# Mutating a nanobody against a DUF6894 domain

The target was a DUF6894 domain-containing protein from Sphingomonadaceae.

Target sequence: MPRYYFHVEDGQSYTDLQGTELDDLQAARRQAVRFAGSLLADQPEQFWGAGEWTMNVADEEGRTLFTLSFHASGPAEESKVGDTAHSR

Starting nanobody, numbered sequentially along the chain: DVQLVESGGGVVQPGGSLRLSCVASGYTIGNKNVGWYRQAPGKEREKVAHIYFNGYPIYADSAKGRFTISRDESKNTVYLQMNSLRPEDTAAYYCRARDYFSGEEYWGQGTLVTVSS

Computed backbone of the complex, before any changes:
Amino acid sequence: MPRYYFHVEDGQSYTDLQGTELDDLQAARRQAVRFAGSLLADQPEQFWGAGEWTMNVADEEGRTLFTLSFHASGPAEESKVGDTAHSR
Amino acid sequence: DVQLVESGGGVVQPGGSLRLSCVASGYTIGNKNVGWYRQAPGKEREKVAHIYFNGYPIYADSAKGRFTISRDESKNTVYLQMNSLRPEDTAAYYCRARDYFSGEEYWGQGTLVTVSS
């Protein structure tokens, strides 16, 4: 099974050195969304302190497969974007 | 069946340190969400620290900078290193594991930590 690495930038930098074996990229996408939702719910104050919140999911070669980003805008700025993903 | 067994509690003076262990059997914690909770007499149980499947840790405000959660997959064990202990850290400490897919939740029996001079 492929191994995926879930890195987080949420005011502190966390590098996933262990990785998790998942069936495929679709499974990694689902896991990323569940994880992001859990972190945001568990640490709402952390989100506001971070400025920009991102999760980068990479393969065993360190290549970024996609990125999730969350941010908040003021009244004159865009709404928060909750399910943006990047893959190459 | 699944068991979580906490150990490492005891009596310590303010400023001291303790390391709690949560050993799992019948359940693999290496890719699971695992947390430490505590309950002081007459108070509600509160989250202290949590480690996600990928090793990402979170801490309650009361624990930040003093406590460190970690896991050793080879021993099927989650640790809570508690430094700079204060009397208000006195409580029973419980290990909790949760399987996000099945929704199953497991608790240990607790280990008592007493901080007093």
């Amino acid at each position: 099974m492929p191994r995926y690495y879930f890195h987080v930038e949420d005011g502190q930098s966390y590098t996933d050195l262990q990785g998790t074996e998942l069936d495929d990229l679709q499974a990694a996408r689902r896991q990323a969304v569940r994880f992001a939702g859990s972190l945001l719910a568990d640490q709402p104050e952390q989100f506001w302190g971070a400025g920009e919140w991102t999760m980068n999911v990479a393969d065993e070669e360190g290549r970024t497969l996609f990125t999730l980003s969350f941010h908040a805008s003021g009244p004159a700025e865009e709404s928060k974007v909750g399910d943006t993903a990047h893959s190459r | 069946d699944v068991q979580l067994v906490e150990s490492g509690g005891g009596v310590v003076q303010p400023g001291g340190s303790l390391r709690l262990s949560c050993v799992a059997s019948g359940y693999t914690i290496g890719n699971k969400n695992v947390g430490w909770y505590r309950q002081a007499p007459g108070k509600e149980r509160e989250k202290v620290a949590h480690i996600y499947f990928n090793g990402y840790p979170i801490y309650a405000d009361s624990a930040k900078g003093r406590f460190t959660i970690s896991r050793d997959e080879s021993k099927n064990t989650v640790y809570l290193q508690m430094n700079s202990l204060r009397p208000e850290d006195t409580a029973a400490y419980y290990c909790r594991a949760r399987d996000y897919f099945s929704g199953e939740e497991y608790w240990g029996q607790g280990t008592l930590v007493t901080v007093s001079s």

All structures and binding outcomes described here came from computation, not from experiment.

## Step 1: Y52M

Y52M was predicted to impair binding severely. In CDR2, the nanobody's Tyr52 had rested against the target's helical Phe35 and Leu39 and hydrogen-bonded to its Asp42. With methionine, no reliable complex could be modelled. A flexible side chain with neither ring nor hydroxyl probably could not serve both roles.

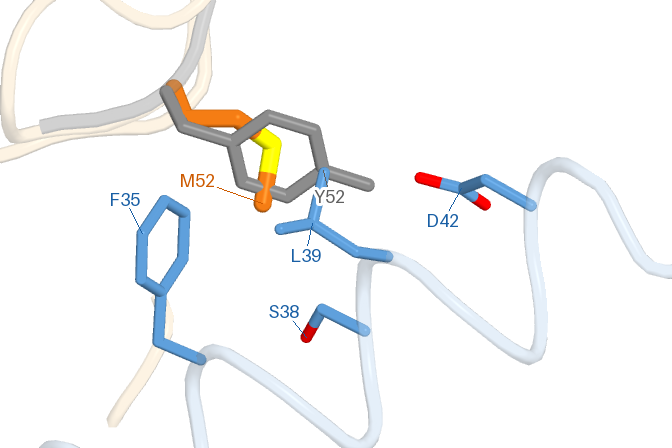
Y52M beside the target's Phe35, Ser38, Leu39 and Asp42, with the old side chain gray, the new one orange and target residues blue. Each close-up shows one of several predicted models, with close polar atoms joined by dashes; only those that persist from model to model count as bonds in the text.

## Step 2: Y52L + G55Y + Y56F

The CDR2 variant Y52L + G55Y + Y56F was expected to be a much weaker binder, and its placement was uncertain. The nanobody's Tyr56 had hydrogen-bonded to the target's Asp10 and Gln12, which a phenylalanine side chain cannot do. Leucine removed another hydroxyl, and a large ring replaced Gly55, whose backbone had bonded to the target's Tyr14. Any of these could have contributed.

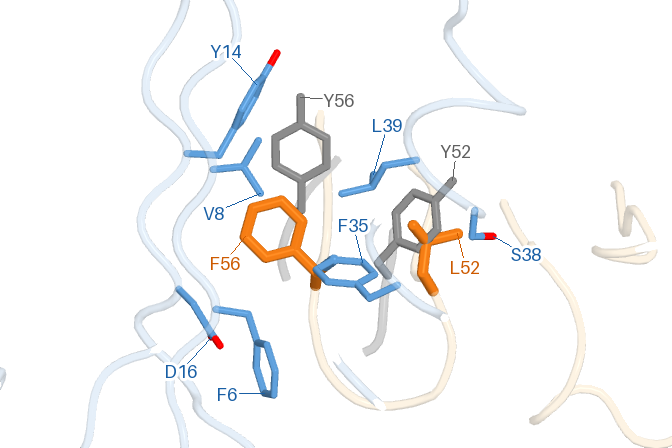
Y52L and Y56F with target residues including Val8, Tyr14, Phe35 and Leu39.

## Step 3: P57I + Y100L + F101L

Predicted affinity was higher with P57I + Y100L + F101L, and this variant became the running best. In CDR3, Tyr100 had contacted the target's Arg34 and hydrogen-bonded to its Ser38. Leu100 instead lay against the target's Arg34 and Phe35, with a backbone hydrogen bond to Arg34. Phe101 had only grazed the target, whereas Leu101 settled against its Arg30 and Gln31.

The leucines may have suited the nonpolar stems of these helical side chains, although no mutation was tested alone. In CDR2, Ile57 lost the proline's contact with the target's Tyr14, and Gly55 and Tyr56 also gave up contacts.

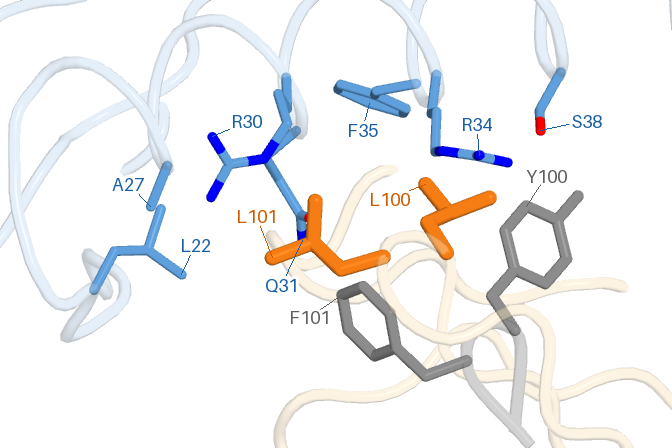
Y100L and F101L with target residues including Arg30, Gln31, Arg34, Phe35 and Ser38.

## Step 4: F53Y

The predicted effect of F53Y was strongly negative. The nanobody's Phe53, in CDR2, had nestled among the target's Phe6, Thr20, Gln31 and Phe35. One added hydroxyl left the complex without a dependable model, suggesting that this site had little room for a polar group at the ring's tip.

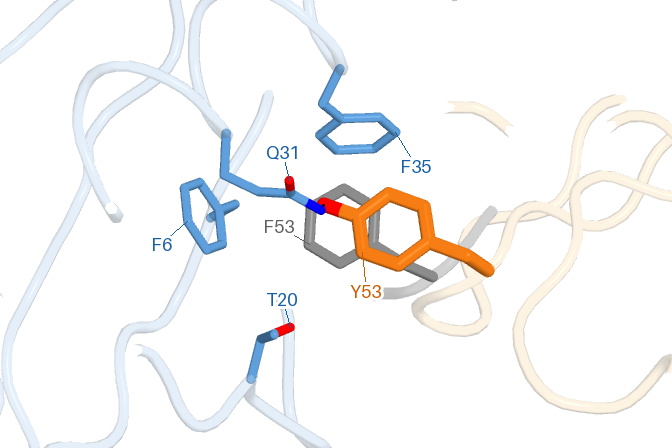
F53Y among the target's Phe6, Thr20, Gln31 and Phe35.

## Step 5: V34G + R98L + E105D

V34G + R98L + E105D left predicted affinity about the same and was not kept. Neither position 34 in CDR1 nor position 105 in CDR3 touched the target consistently, before or after. Replacing the nanobody's Arg98 removed a positive charge near the target's Arg34, but the leucine found no lasting contact.

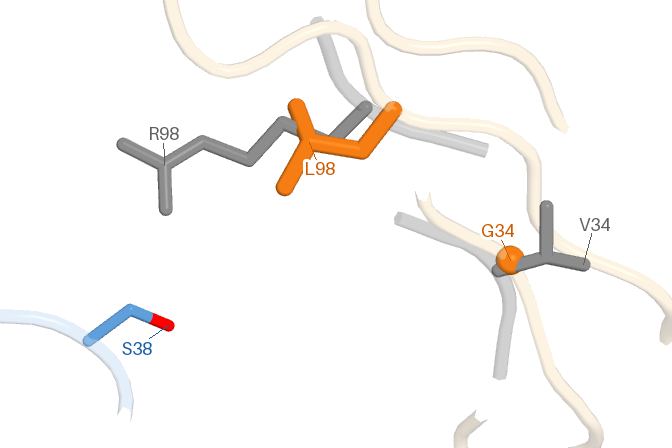
V34G and R98L shown with the target's Ser38.

## Step 6: Y56S + I58K

Y56S + I58K was computed to be highly unfavorable, and no convincing complex emerged. Serine was probably too short to replace the nanobody's Tyr56, which had reached the target's Asp10, Gln12, Tyr14 and Leu39. Lysine replaced Ile58, a CDR2 residue that had leaned on the target's Asp42 and Gln43. The two effects could not be separated.

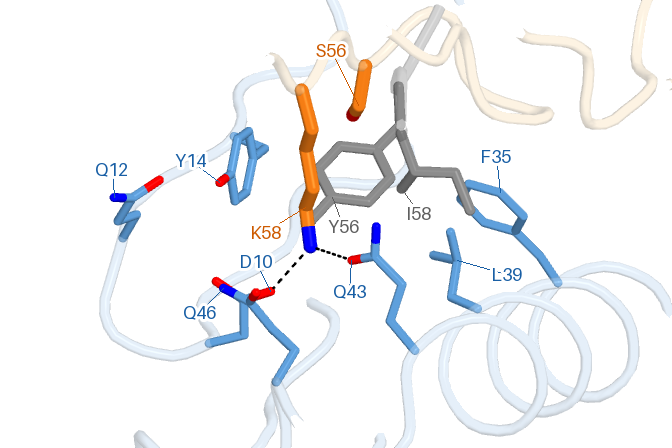
Y56S and I58K with target residues including Asp10, Gln12, Tyr14, Leu39 and Gln43.

## Step 7: F53W

With F53W, the nanobody was expected to be a weaker binder. Tryptophan stayed against the target's Gln31 and Phe35 and hydrogen-bonded to its Thr20, but no longer met its Phe6. The nanobody's Asn54 lost a hydrogen bond to the backbone of that Phe6, and both CDR3 leucines lost some packing. The larger ring apparently disturbed its neighbors.

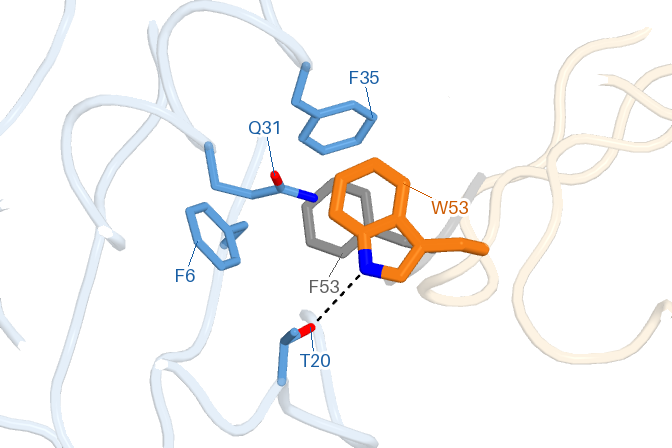
F53W with the target's Phe6, Thr20, Gln31 and Phe35.

## Step 8: N33D

N33D was predicted to improve binding and was carried forward into the running best. In CDR1, Asn33 had only brushed the target's Ser38, and the aspartate made no persistent contact. Elsewhere, the backbones of the nanobody's Gly30 and Phe53 gained hydrogen bonds to the target's Gln18. The benefit may have been indirect, since the residue's own contacts did not explain it.

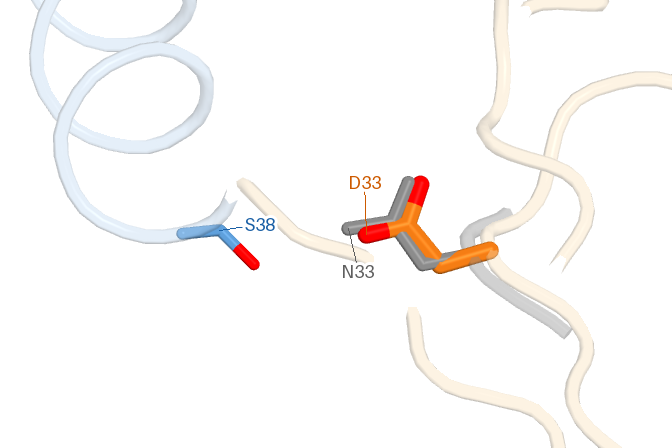
N33D shown with the target's Ser38.

## Step 9: G55F

Predicted affinity was far lower with G55F. The nanobody's Gly55 had scarcely touched the target's Tyr14, and the new ring lay against the target's Gln18. The nanobody's Asp33 and Tyr52 gained contacts, but both backbone bonds to Gln18 disappeared, as did the bond from its Asn54 to the target's Phe6. A bulky side chain here seemed to displace CDR2.

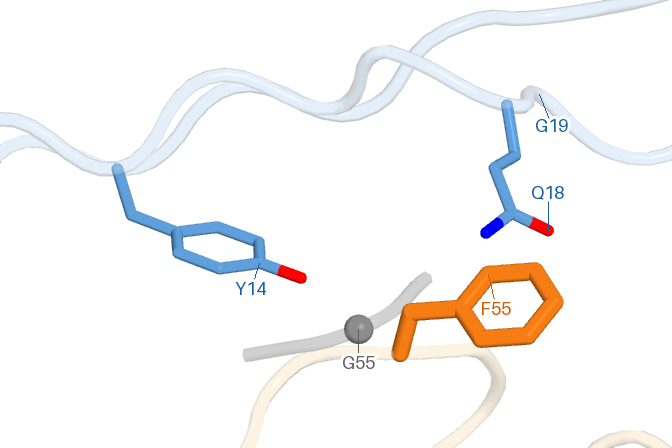
G55F beside the target's Tyr14, Gln18 and Gly19.

## Step 10: I58E + L100Y

I58E + L100Y had a large negative predicted effect. Replacing the nanobody's Ile58 with glutamate put a negative charge close to the target's Asp42, a likely source of repulsion. The restored Tyr100 kept the backbone bond to the target's Arg34 but packed against its Gln31 instead of Arg34 and Phe35, while the nanobody's Leu101 lost its packing. New hydrogen bonds from Asn31 in CDR1 evidently did not compensate.

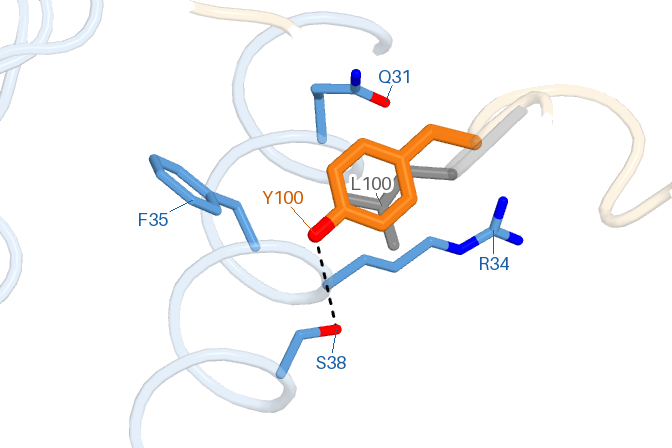
L100Y with the target's Gln31, Arg34, Phe35 and Ser38.

## Step 11: G30R + Y56K

G30R + Y56K was computed to be favorable, and both mutations joined the running best. The nanobody's Lys56 replaced the tyrosine's hydrogen bonds to the target's Asp10 and Gln12 with a salt bridge to Asp10. It still lay along the target's Tyr14 and Leu39 and added a backbone bond to Tyr14. Lysine plausibly suited this site by combining a nonpolar stem with a charged tip.

In CDR1, the new Arg30 had no stable contact and lost the glycine's bond to the target's Gln18, while the nanobody's Asn31 gained packing and a hydrogen bond with the target's Thr20. Neither mutation could be credited alone.

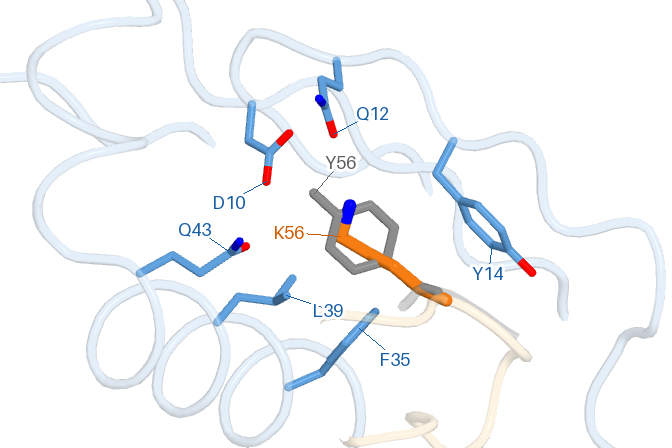
Y56K with target residues including Asp10, Gln12, Tyr14 and Leu39.

## Step 12: L100K + L101T

L100K + L101T was predicted to impair binding. The nanobody's Lys100 kept the backbone bond to the target's Arg34 and hydrogen-bonded to its Ser38, but lost the leucine's packing against Arg34 and Phe35. The shorter Thr101 hardly reached the target. The loss of nonpolar contact in CDR3 probably outweighed the added hydrogen bond.

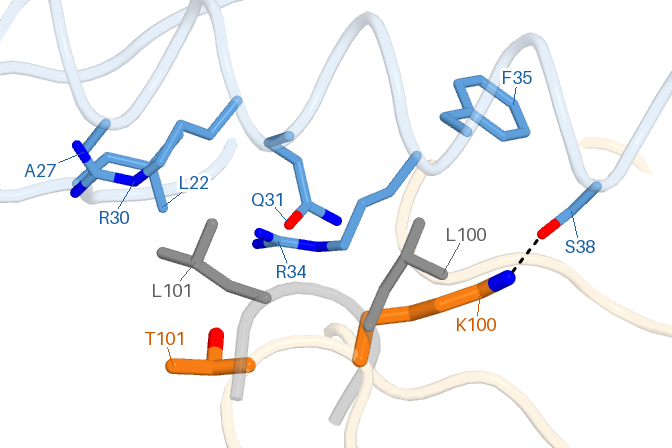
L100K and L101T with target residues including Arg30, Gln31, Arg34, Phe35 and Ser38.

## Step 13: G55S

The predicted effect of G55S was roughly neutral, so the running best kept its glycine. Where Gly55 had made only glancing contact, serine hydrogen-bonded to the target's Gln18, as did the nanobody's Glu73. Unlike phenylalanine, a small side chain appeared to fit, but the extra bonds brought no clear advantage.

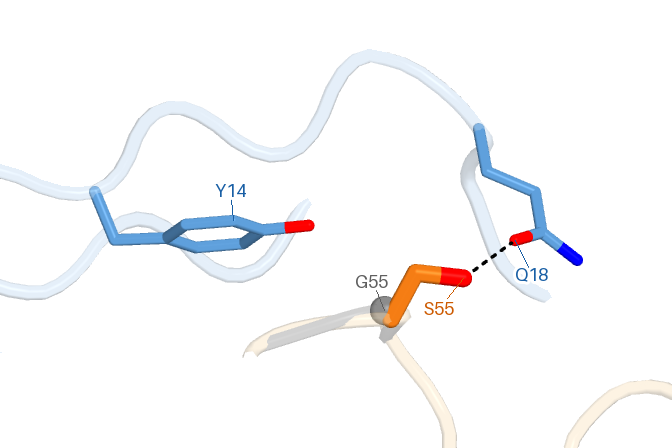
G55S beside the target's Tyr14 and Gln18.

## Step 14: F53L

F53L was computed to be strongly unfavorable. Leucine still touched the target's Phe6, Gln31 and Phe35 but no longer reached its Thr20, and the nanobody's Tyr52 and Leu101 gained contacts. These modest changes did not fully explain so large a decline. Alongside the tyrosine and tryptophan results, it suggested a need for phenylalanine's particular size and flat shape.

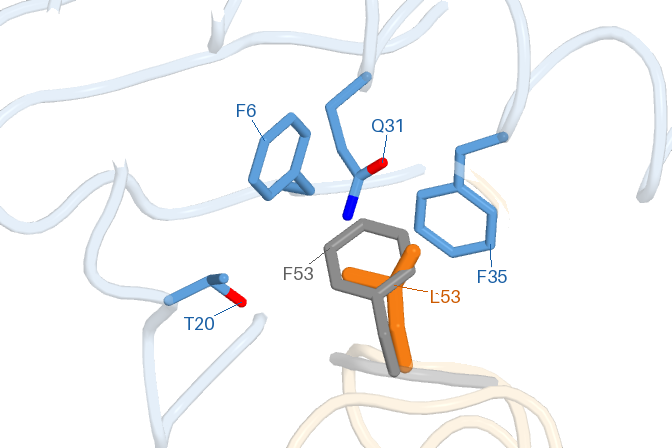
F53L among the target's Phe6, Thr20, Gln31 and Phe35.

## Step 15: F53T + K56I

The F53T + K56I variant was expected to be a far weaker binder and could not be placed reliably. Threonine removed the ring that had met the target's Phe6 and Phe35, and isoleucine removed the charge that had paired with its Asp10. Earlier results at position 53 suggested that losing the ring might have been enough.

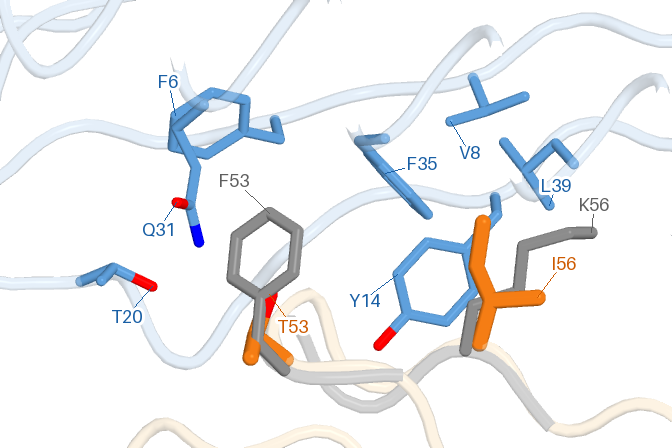
F53T and K56I laid onto the earlier design's pose, with target residues including Phe6, Tyr14, Thr20, Phe35 and Leu39.

## Step 16: Y52W + G55Y + L101F

Y52W + G55Y + L101F was predicted to impair binding greatly, leaving no trustworthy complex to inspect. All three mutations added bulk. Tryptophan also removed the hydroxyl that had reached the target's Asp42, and phenylalanine replaced the leucine against its Arg30 and Gln31. The tyrosine at position 55 resembled the unfavorable G55F, although its share was unknown.

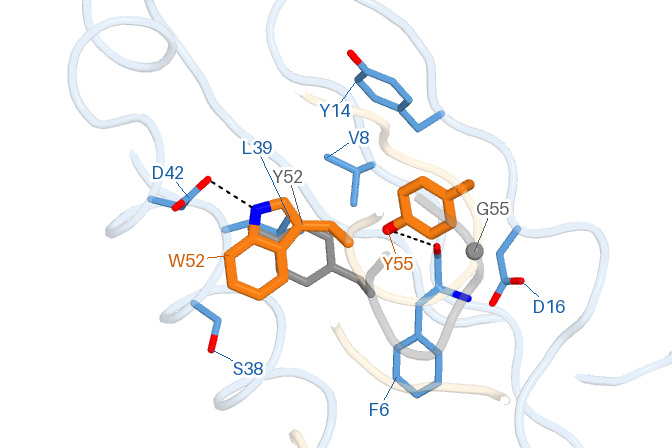
Y52W and G55Y with target residues including Tyr14, Asp16, Leu39 and Asp42.

## Step 17: Y52L + F53S

For Y52L + F53S, predicted affinity was much lower, and the binding arrangement was unresolved. The two adjacent CDR2 rings had both contacted the target's Phe35 and between them reached its Phe6, Thr20, Gln31, Leu39 and Asp42. Removing both probably dismantled the center of the interface.

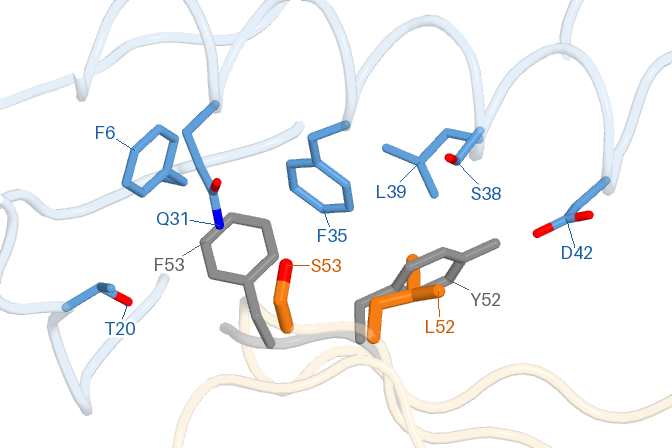
Y52L and F53S laid onto the earlier design's pose, with target residues including Phe6, Phe35, Leu39 and Asp42.

## Step 18: Y52K

The predicted effect of Y52K was sharply negative. Lysine formed a salt bridge with the target's Asp42, hydrogen-bonded to its Ser38 and still touched its Leu39, but lost the tyrosine's contact with Phe35. Despite gains elsewhere, the nanobody's Phe53 left the target's Thr20 and Gln31, and its Asn54 lost the bond to the target's Phe6. The tyrosine ring may therefore have helped to seat the whole loop.

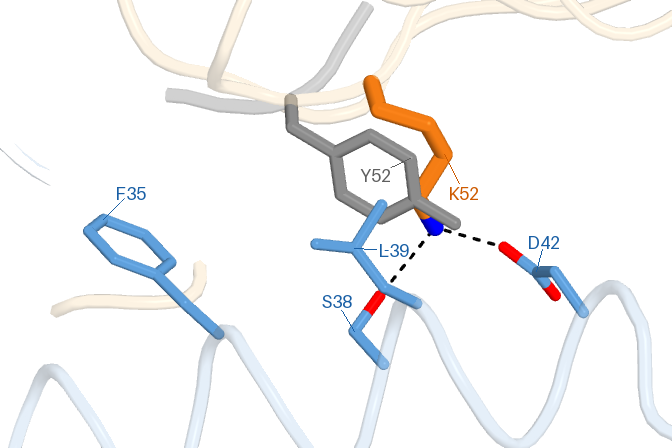
Y52K beside the target's Phe35, Ser38, Leu39 and Asp42.

## Step 19: K56L

K56L was computed to be unfavorable and was not kept. Leucine preserved the contacts with the target's Tyr14 and Leu39 and added one with its Val8, but could not form the salt bridge to its Asp10. The nanobody's Asn31 and Leu100 also lost hydrogen bonds, while Tyr52 gained contacts with the target's Ser38. This single mutation suggested that nonpolar packing could not replace the lysine's charged tip.

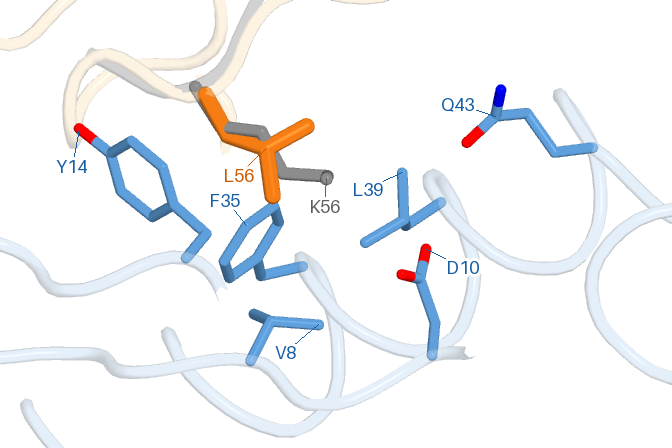
K56L with target residues including Val8, Asp10, Tyr14 and Leu39.

## The final design

The best design overall came from step 11 and carried G30R + N33D + Y56K + P57I + Y100L + F101L. It was expected to be a much stronger binder than the starting nanobody, and its interface was modelled with confidence.

Final sequence: DVQLVESGGGVVQPGGSLRLSCVASGYTIRNKDVGWYRQAPGKEREKVAHIYFNGKIIYADSAKGRFTISRDESKNTVYLQMNSLRPEDTAAYYCRARDLLSGEEYWGQGTLVTVSS

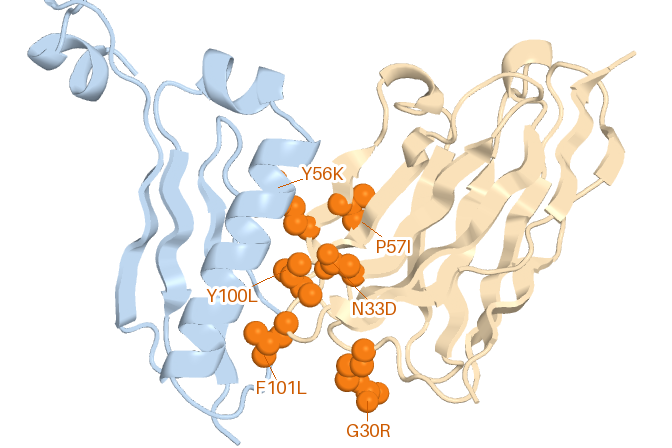
The whole final complex, with the target pale blue, the nanobody pale orange and side chains that differ from the start as orange spheres.

## What the predictions favored

The predictions favored an aromatic core in CDR2: Tyr52 against the target's Phe35, Leu39 and Asp42, and Phe53 among its Phe6, Thr20, Gln31 and Phe35. Every variant that altered either ring had lower predicted affinity. The nanobody's Asn54, never mutated, bonded to the backbone of the target's Phe6, and several unfavorable variants lost that bond.

Around this core, the preferred nanobody had a small residue at position 55, a lysine at 56 reaching the target's Asp10, and isoleucine at 58. Leucines at 100 and 101 covered the target's helical Arg30, Gln31, Arg34 and Phe35, although these positions were changed only in combinations. Aspartate at nanobody position 33 seemed to help indirectly. In the final model, the nanobody's Asn31 also bonded to the target's Thr20, and its framework Lys47 paired with the target's Asp42.

The results argued against bulk at position 55 and, less directly, against a negative charge near the target's Asp42. Above all, they discouraged trading well-fitted packing for an extra hydrogen bond or salt bridge.